Student: The target is a DUF7344 domain-containing protein from Halogranum, possibly just one domain: MSVEDRGSTFTIATTDDDLDADIPAETASDVFANARRRAVLTCLRDRDSTMEIDELAEAVAAEEFGTSREEVPEDRFERVLVSLHHTHLPKLADASIVSITQTNGVHVTGNAAAFEVLA

The starting minibinder is: QRIKEVAKAMKKMSPREQRKALLEFLDSLLEIMREVKKAAKKGDHSLVGKLIEEVKELMKIISEFRGPWVDEDDKKERDRFIKSWIKKVRKKIQ

The predicted pose of the binder on its target:
């Protein structure tokens, strides 16, 4: 399948170290301080490392409510979907913790190195 | 200009259509932010400046959206993050 793009794009140490010299610890601390951002990573780690954004938002909302996806109220799903777009995905992508592709819908891919930091 | 034309059209849209358009603008913001980082790594300071101005324009358009699905705290956090991110990028290329 498609694992060969891993090595060139995911030099995480460069992101952590090079950008780190300026604000690396603050960025990492800010990213992992938020429960919703942690829930995003947990969903990507535990299900598929790549998820379509609507599916991701439903999974995150279900995790936060402690319910199945089918039991999440529609208004909660909508708020999580917009929240991920407004704030959390930009922060996660800027930190290279996730990758976002938009060729056939919006898909979020978690970086394997980021999953290890989460734990 | 297209972003401004779309923003004018938003006022004629249903709430559901507005939410979809907001999500599309936010997707564009994510893409432009990636392009900024890429241009900065290449040392293309002129392109970085142009793209930062696009980020600022998108932020203005996005800030006009109102709906039950918009959390004002998220908007404030996004604004603070983007302002800090712009400073970080400019500092990186000085």
């Amino acid at each position: 399948m498609s694992v060969e793009d891993r090595g060139s794009t995911f030099t995480i140490a460069t992101t952590d170290d090079d950008l780190d010299a300026d604000i690396p610890a603050e960025t990492a601390s800010d990213v992992f301080a938020n429960a919703r951002r942690r829930a995003v990573l947990t969903c990507l780690r535990d299900r598929d490392s790549t998820m379509e954004i609507d599916e991701l938002a439903e999974a995150v909302a279900a995790e936060e409510f402690g319910t199945s996806r089918e039991e999440v109220p529609e208004d909660r799903f909508e708020r999580v979907l917009v929240s991920l777009h407004h704030t959390h995905l930009p922060k996660l992508a800027d930190a290279s913790i996730v990758s976002i592709t938009q060729t056939n819908g919006v898909h979020v891919t978690g970086n394997a190195a980021a999953f290890e930091v989460l734990a | 200009q297209r972003i401004k034309e779309v923003a004018k059209a938003m006022k004629k849209m249903s709430p559901r259509e507005q939410r979809k358009a907001l999500l599309e603008f936010l997707d564009s913001l994510l893409e432009i932010m990636r392009e900024v980082k890429k241009a900065a790594k290449k040392g293309d300071h002129s392109l970085v400046g142009k793209l930062i101005e696009e980020v600022k324009e998108l932020m203005k358009i996005i800030s006009e959206f109102r709906g039950p699905w918009v959390d004002e705290d998220d908007k404030k956090e996004r604004d603070r993050f983007i302002k800090s991110w712009i400073k970080k990028v400019r500092k990186k290329i000085q």

Where do they meet?

Tutor: Mainly along the target's helical stretch from Glu78 to Asp94, with Arg37, Ile100 and Gln102 nearby. The binder uses its second and fourth helices and a loop. Every structure and outcome here reflects a prediction, not a laboratory measurement.

Student: Do D74S and E77M together weaken predicted binding?

Tutor: Yes, greatly. The binder's Asp74 hydrogen-bonds to target Ser83 and Thr87, and its Glu77 forms salt bridges with target Arg37 and Lys91. With both charges gone, no reliable bound structure emerges, though this design cannot apportion the blame.

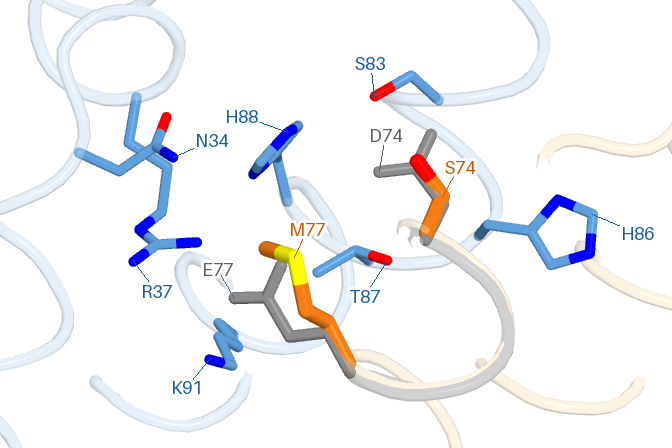
D74S and E77M overlaid on the parent pose near target Arg37, Ser83, Thr87 and Lys91, with old side chains gray, new ones orange and target residues blue. Here and below, any dashes link polar atoms that lie close in one sampled model; a bond that most other predictions lack is treated as absent in the text.

Student: Is R19L expected to increase affinity?

Tutor: No; a large decrease is expected. Arg19, on the binder's second helix, lies against target Glu78 and pairs with its charge. Leucine cannot make that salt bridge, which may be why the binding mode becomes uncertain.

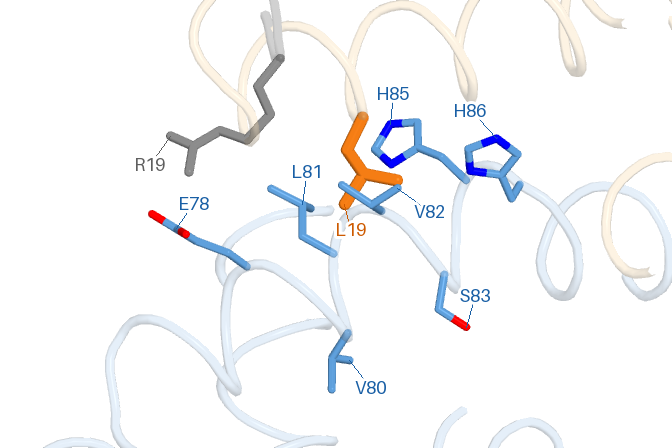
R19L overlaid on the parent pose near target Glu78 and Val82.

Student: Is K92Y a predicted upgrade?

Tutor: No, a severe downgrade, with no dependable placement. The binder's Lys92, late in its fourth helix, only grazes target Asp22. A positive charge may suit that acidic neighbor, but so slight a contact hardly explains the loss.

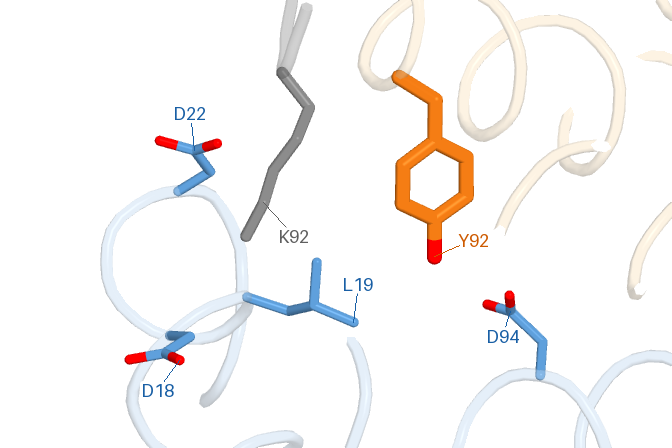
K92Y overlaid on the parent pose near target Asp18 and Asp22.

Student: Do D27A and R78F make a weaker binder?

Tutor: No, predicted binding is about unchanged. Binder position 27 loses hydrogen bonds to target His85 and Gln102. The binder's Phe78 gives up arginine's hydrogen bond to target His86 but spreads across His86, Thr87 and Pro90. Smaller contacts shift elsewhere, and gains may offset losses. The parent sequence stays.

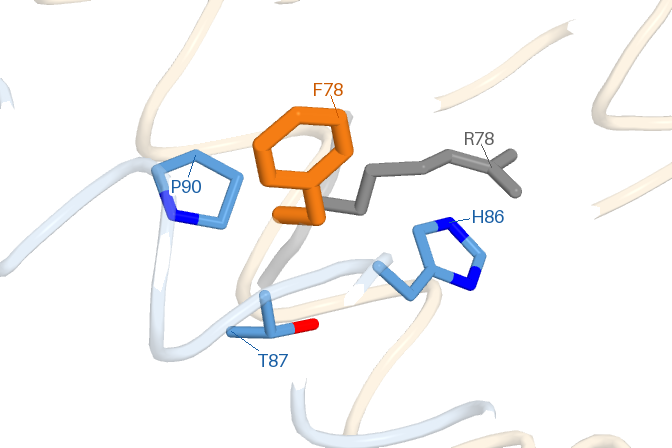
R78F beside target His86, Thr87 and Pro90.

Student: Should W85K with K92M increase affinity?

Tutor: No; a steep decrease is expected, and the complex is no longer placed convincingly. The binder loses Trp85, whose ring donates a hydrogen bond to target Asp94, along with the charge near target Asp22. Either mutation could be responsible.

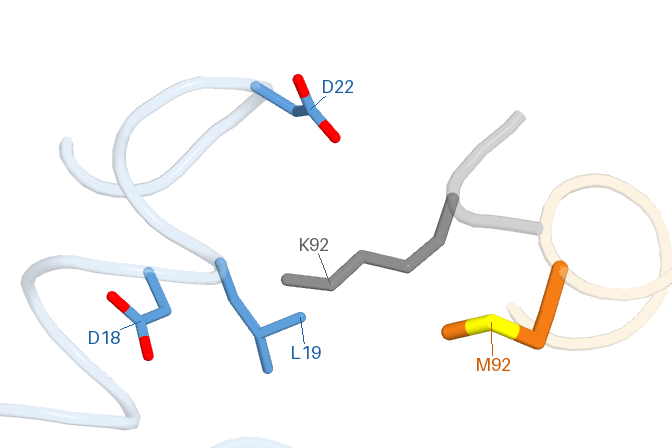
K92M overlaid on the parent pose near target Asp18, Leu19 and Asp22.

Student: Is W69F an upgrade?

Tutor: No, more of a predicted sidegrade, so it is not kept. Trp69, in the binder's loop, rests against target Glu78 and Val82. The smaller phenylalanine retains only Val82, suggesting that the extra reach adds little.

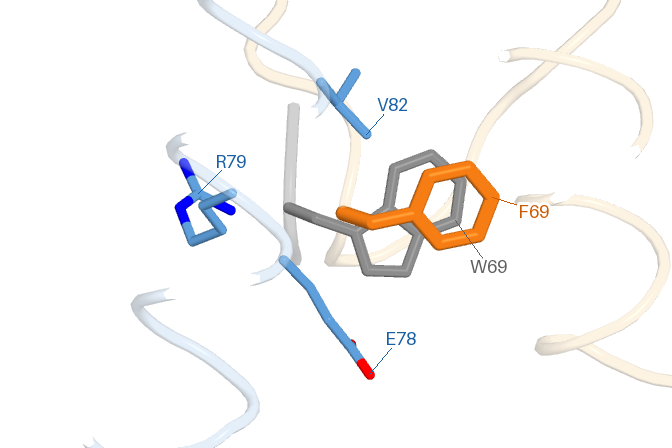
W69F beside target Glu78, Arg79 and Val82.

Student: Does D74S alone weaken predicted binding?

Tutor: Yes, sharply, leaving no trustworthy pose. Serine can hydrogen-bond, but it is shorter and uncharged, and apparently cannot replace the binder's Asp74 against target Ser83 and Thr87.

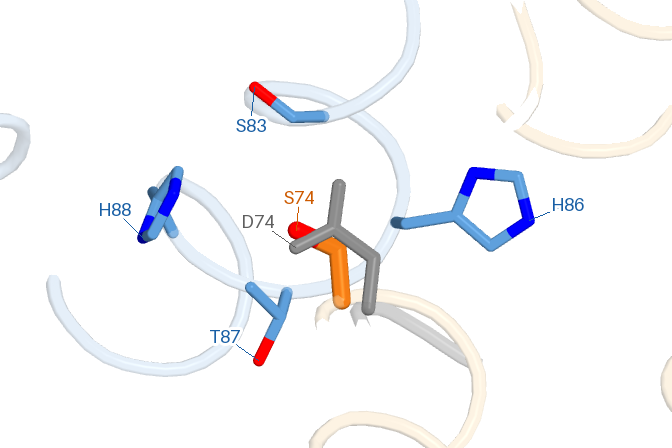
D74S near target Ser83, His86 and Thr87.

Student: Are D27N and W69M expected to raise affinity?

Tutor: No; little change is expected, and the parent sequence stands. The binder's Asn27 keeps the hydrogen bond to target His85 but not Gln102, while its Met69 still covers target Val82. Binder Leu22 slips off target His86. Neither the charge at 27 nor the ring at 69 seems essential.

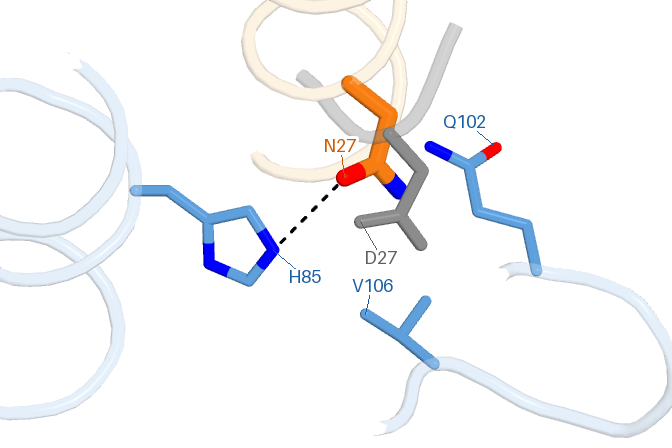
D27N beside target His85 and Gln102.

Student: Is R19W with L23Q an upgrade?

Tutor: No, a major predicted downgrade, without a credible docked structure. The binder again loses its salt bridge to target Glu78. Its Leu23, nestled against target Leu81, Val82 and His85, also turns polar, which probably suits that greasy patch poorly. The two effects cannot be separated here.

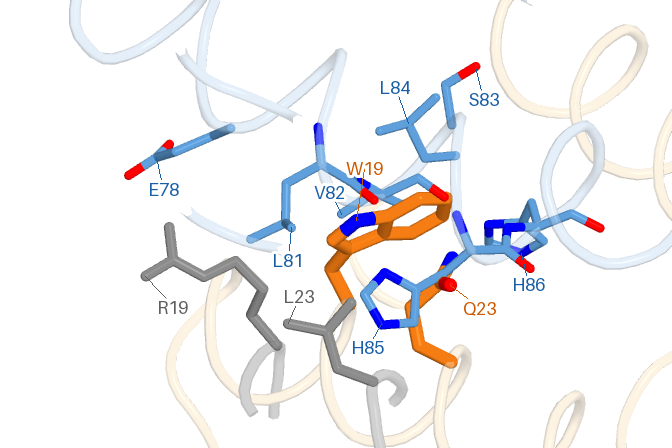
R19W and L23Q overlaid on the parent pose near target Glu78, Leu81, Val82 and His85.

Student: Does E77L make a weaker binder?

Tutor: Yes, much weaker in the prediction, with the pose unresolved. Leucine offers nothing to the charges of target Arg37 and Lys91, so the binder's Glu77 salt bridges look important in their own right.

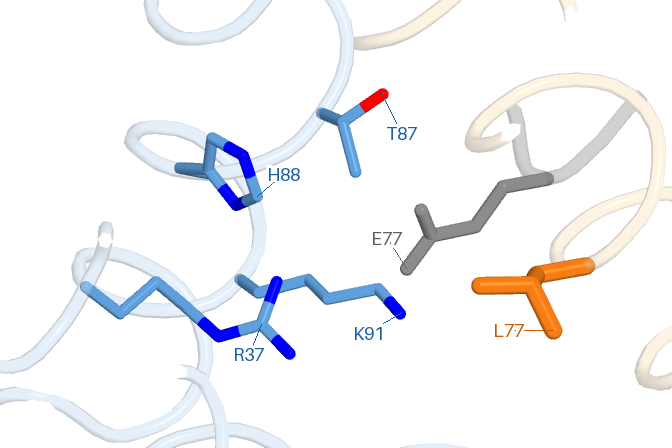
E77L near target Arg37, Thr87 and Lys91.

Student: Is L30E expected to increase affinity?

Tutor: No; a large drop is expected, and no clear binding mode remains. The binder's Leu30 sits against target Pro90 and Ile100. Burying a carboxylate on that nonpolar surface would probably cost hydration without providing a partner.

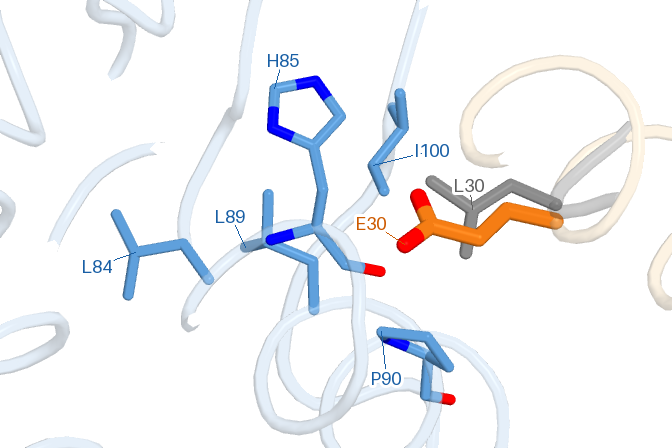
L30E overlaid on the parent pose near target Pro90 and Ile100.

Student: Are L26I and D27A an upgrade?

Tutor: No, a predicted downgrade. The binder's Ile26 touches target His85 and His86 just as leucine does, while its Ala27 loses the hydrogen bonds to target His85 and Gln102. D27A is tolerated alongside R78F, so either isoleucine is costly or Phe78 compensates in that design.

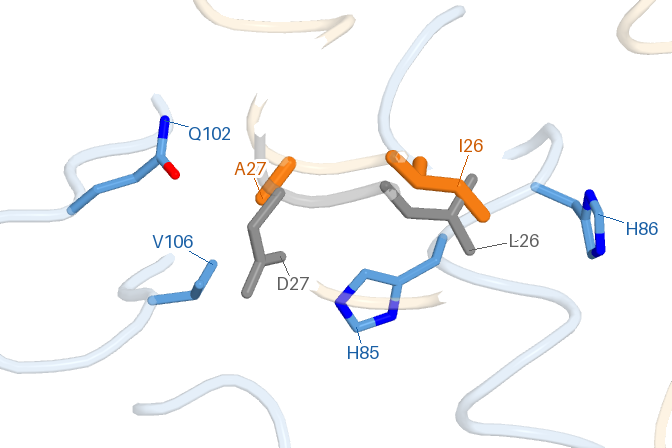
L26I and D27A beside target His85, His86 and Gln102.

Student: Does K88N weaken predicted binding?

Tutor: No, it strengthens it, and this design becomes the parent sequence. Binder position 88, on the fourth helix, loses its salt bridge to target Asp94, and asparagine makes no lasting contact. However, the pose shifts and binder Arg78 now also meets target Thr87. The benefit may come from that reseating.

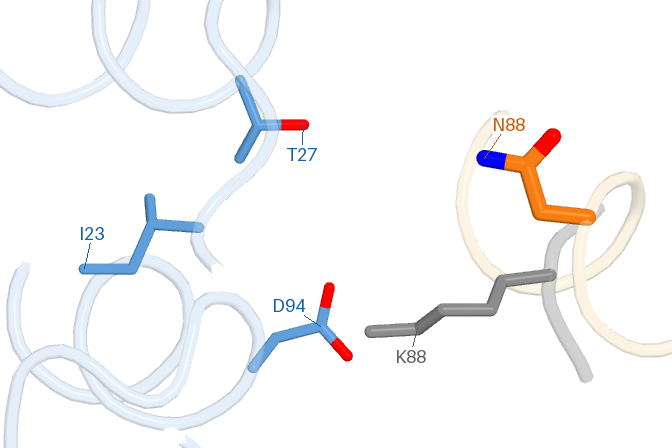
K88N with target Ile23, Thr27 and Asp94.

Student: Should L26I alone increase this parent's affinity?

Tutor: No; a large decrease is expected. Isoleucine still reaches target His85 and His86, but binder Leu22 loses target His86, and binder Asp74 no longer lies snugly against target Ser83. Branching close to the backbone may fit this helical position poorly.

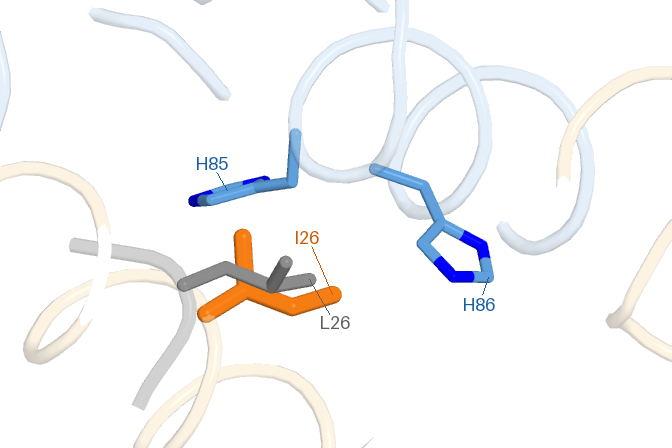
L26I beside target His85 and His86.

Student: Is K4E with L26I an upgrade?

Tutor: No, a predicted downgrade. Position 4, on the binder's first helix, has no persistent target contact either way, and binder Ile26 keeps both target histidines. The contacts do not explain why the loss is milder than with L26I alone.

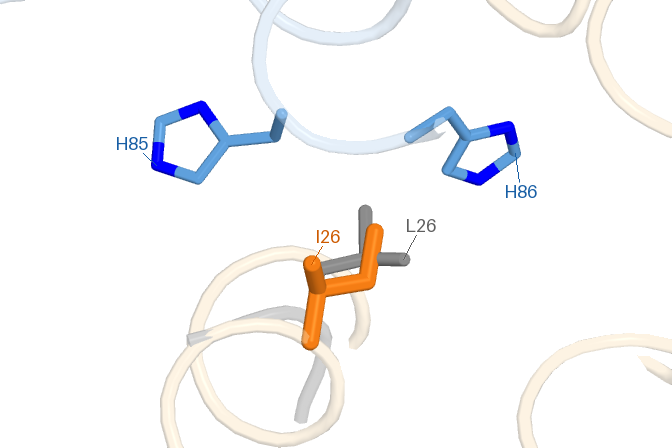
L26I against target His85 and His86.

Student: Do P68E and R78F make a weaker binder?

Tutor: No, a stronger one is predicted, and both enter the parent sequence. In the binder's loop, Pro68 only brushes target Arg79, whereas Glu68 makes a backbone hydrogen bond with it. The binder's Phe78 covers target His86 and Thr87 and adds Pro90, a surface suited to a nonpolar ring. Binder Arg66 takes over hydrogen bonding to His86, while binder Leu22 and Trp69 lose contacts. Neither mutation can claim the credit alone.

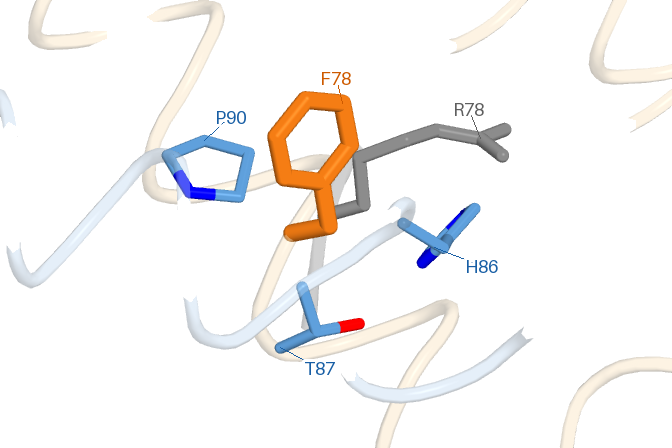
R78F against target His86, Thr87 and Pro90.

Student: Are L26I and F81H expected to increase affinity?

Tutor: No; a large decrease is expected. The binder's Phe81 spans target Pro90, Lys91 and Asp94, and the smaller, more polar histidine loses Pro90. So does binder Phe78, and binder Asp74 loses its hydrogen bond to target Thr87. New contacts elsewhere apparently do not compensate. Since L26I is harmful by itself, histidine's share is unclear.

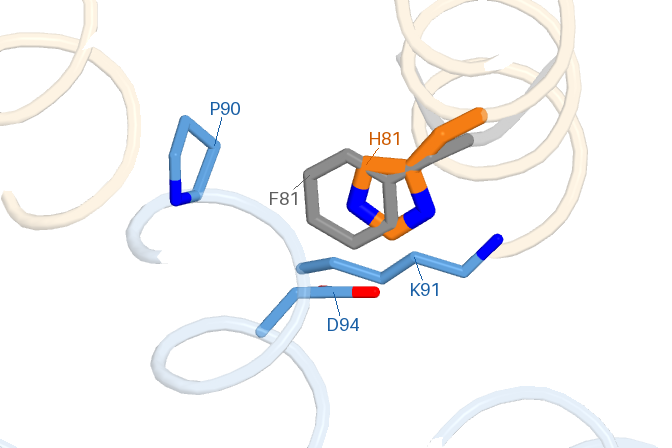
F81H beside target Pro90, Lys91 and Asp94.

Student: Which design is best overall?

Tutor: The one carrying P68E, R78F and K88N, predicted to bind far better than the start, with a confidently modelled interface: QRIKEVAKAMKKMSPREQRKALLEFLDSLLEIMREVKKAAKKGDHSLVGKLIEEVKELMKIISEFRGEWVDEDDKKEFDRFIKSWIKNVRKKIQ

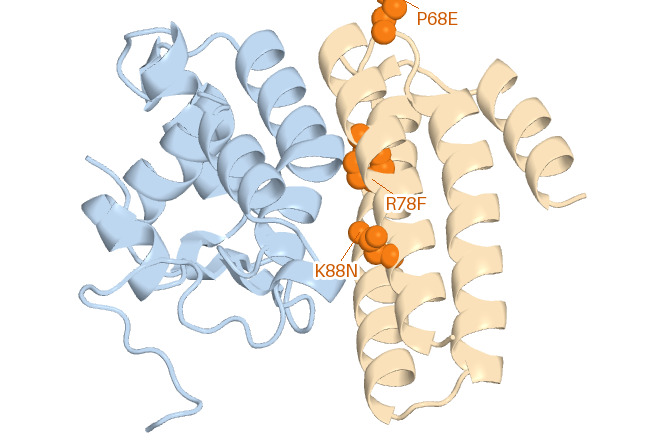
The final complex, with the target pale blue, the binder pale orange and side chains that differ from the start as orange spheres.

Student: What does this target want from a binder?

Tutor: The predictions favor a nonpolar center bordered by matched polar groups. In the center, they favor binder Leu23 against target Leu81 and Val82, Leu26 against the target's His85 and His86, and Leu30 against target Pro90 and Ile100. The binder's Phe78 and Phe81 also cover target Pro90, although neither is tested alone.

Around them, the binder does best with Arg19 for target Glu78, Asp74 for target Ser83 and Thr87, and Glu77 for target Arg37 and Lys91. Its Lys92 forms a salt bridge with target Asp22 in the final model, and its Trp85 hydrogen-bonds to target Asp94. Binder positions 27 and 69 appear more forgiving, and asparagine is favored over lysine at 88, so not every salt bridge is worth keeping.

The predictions argue against removing the binder's charges at 19, 74, 77 or 92, placing an acid at 30, or substituting isoleucine at 26.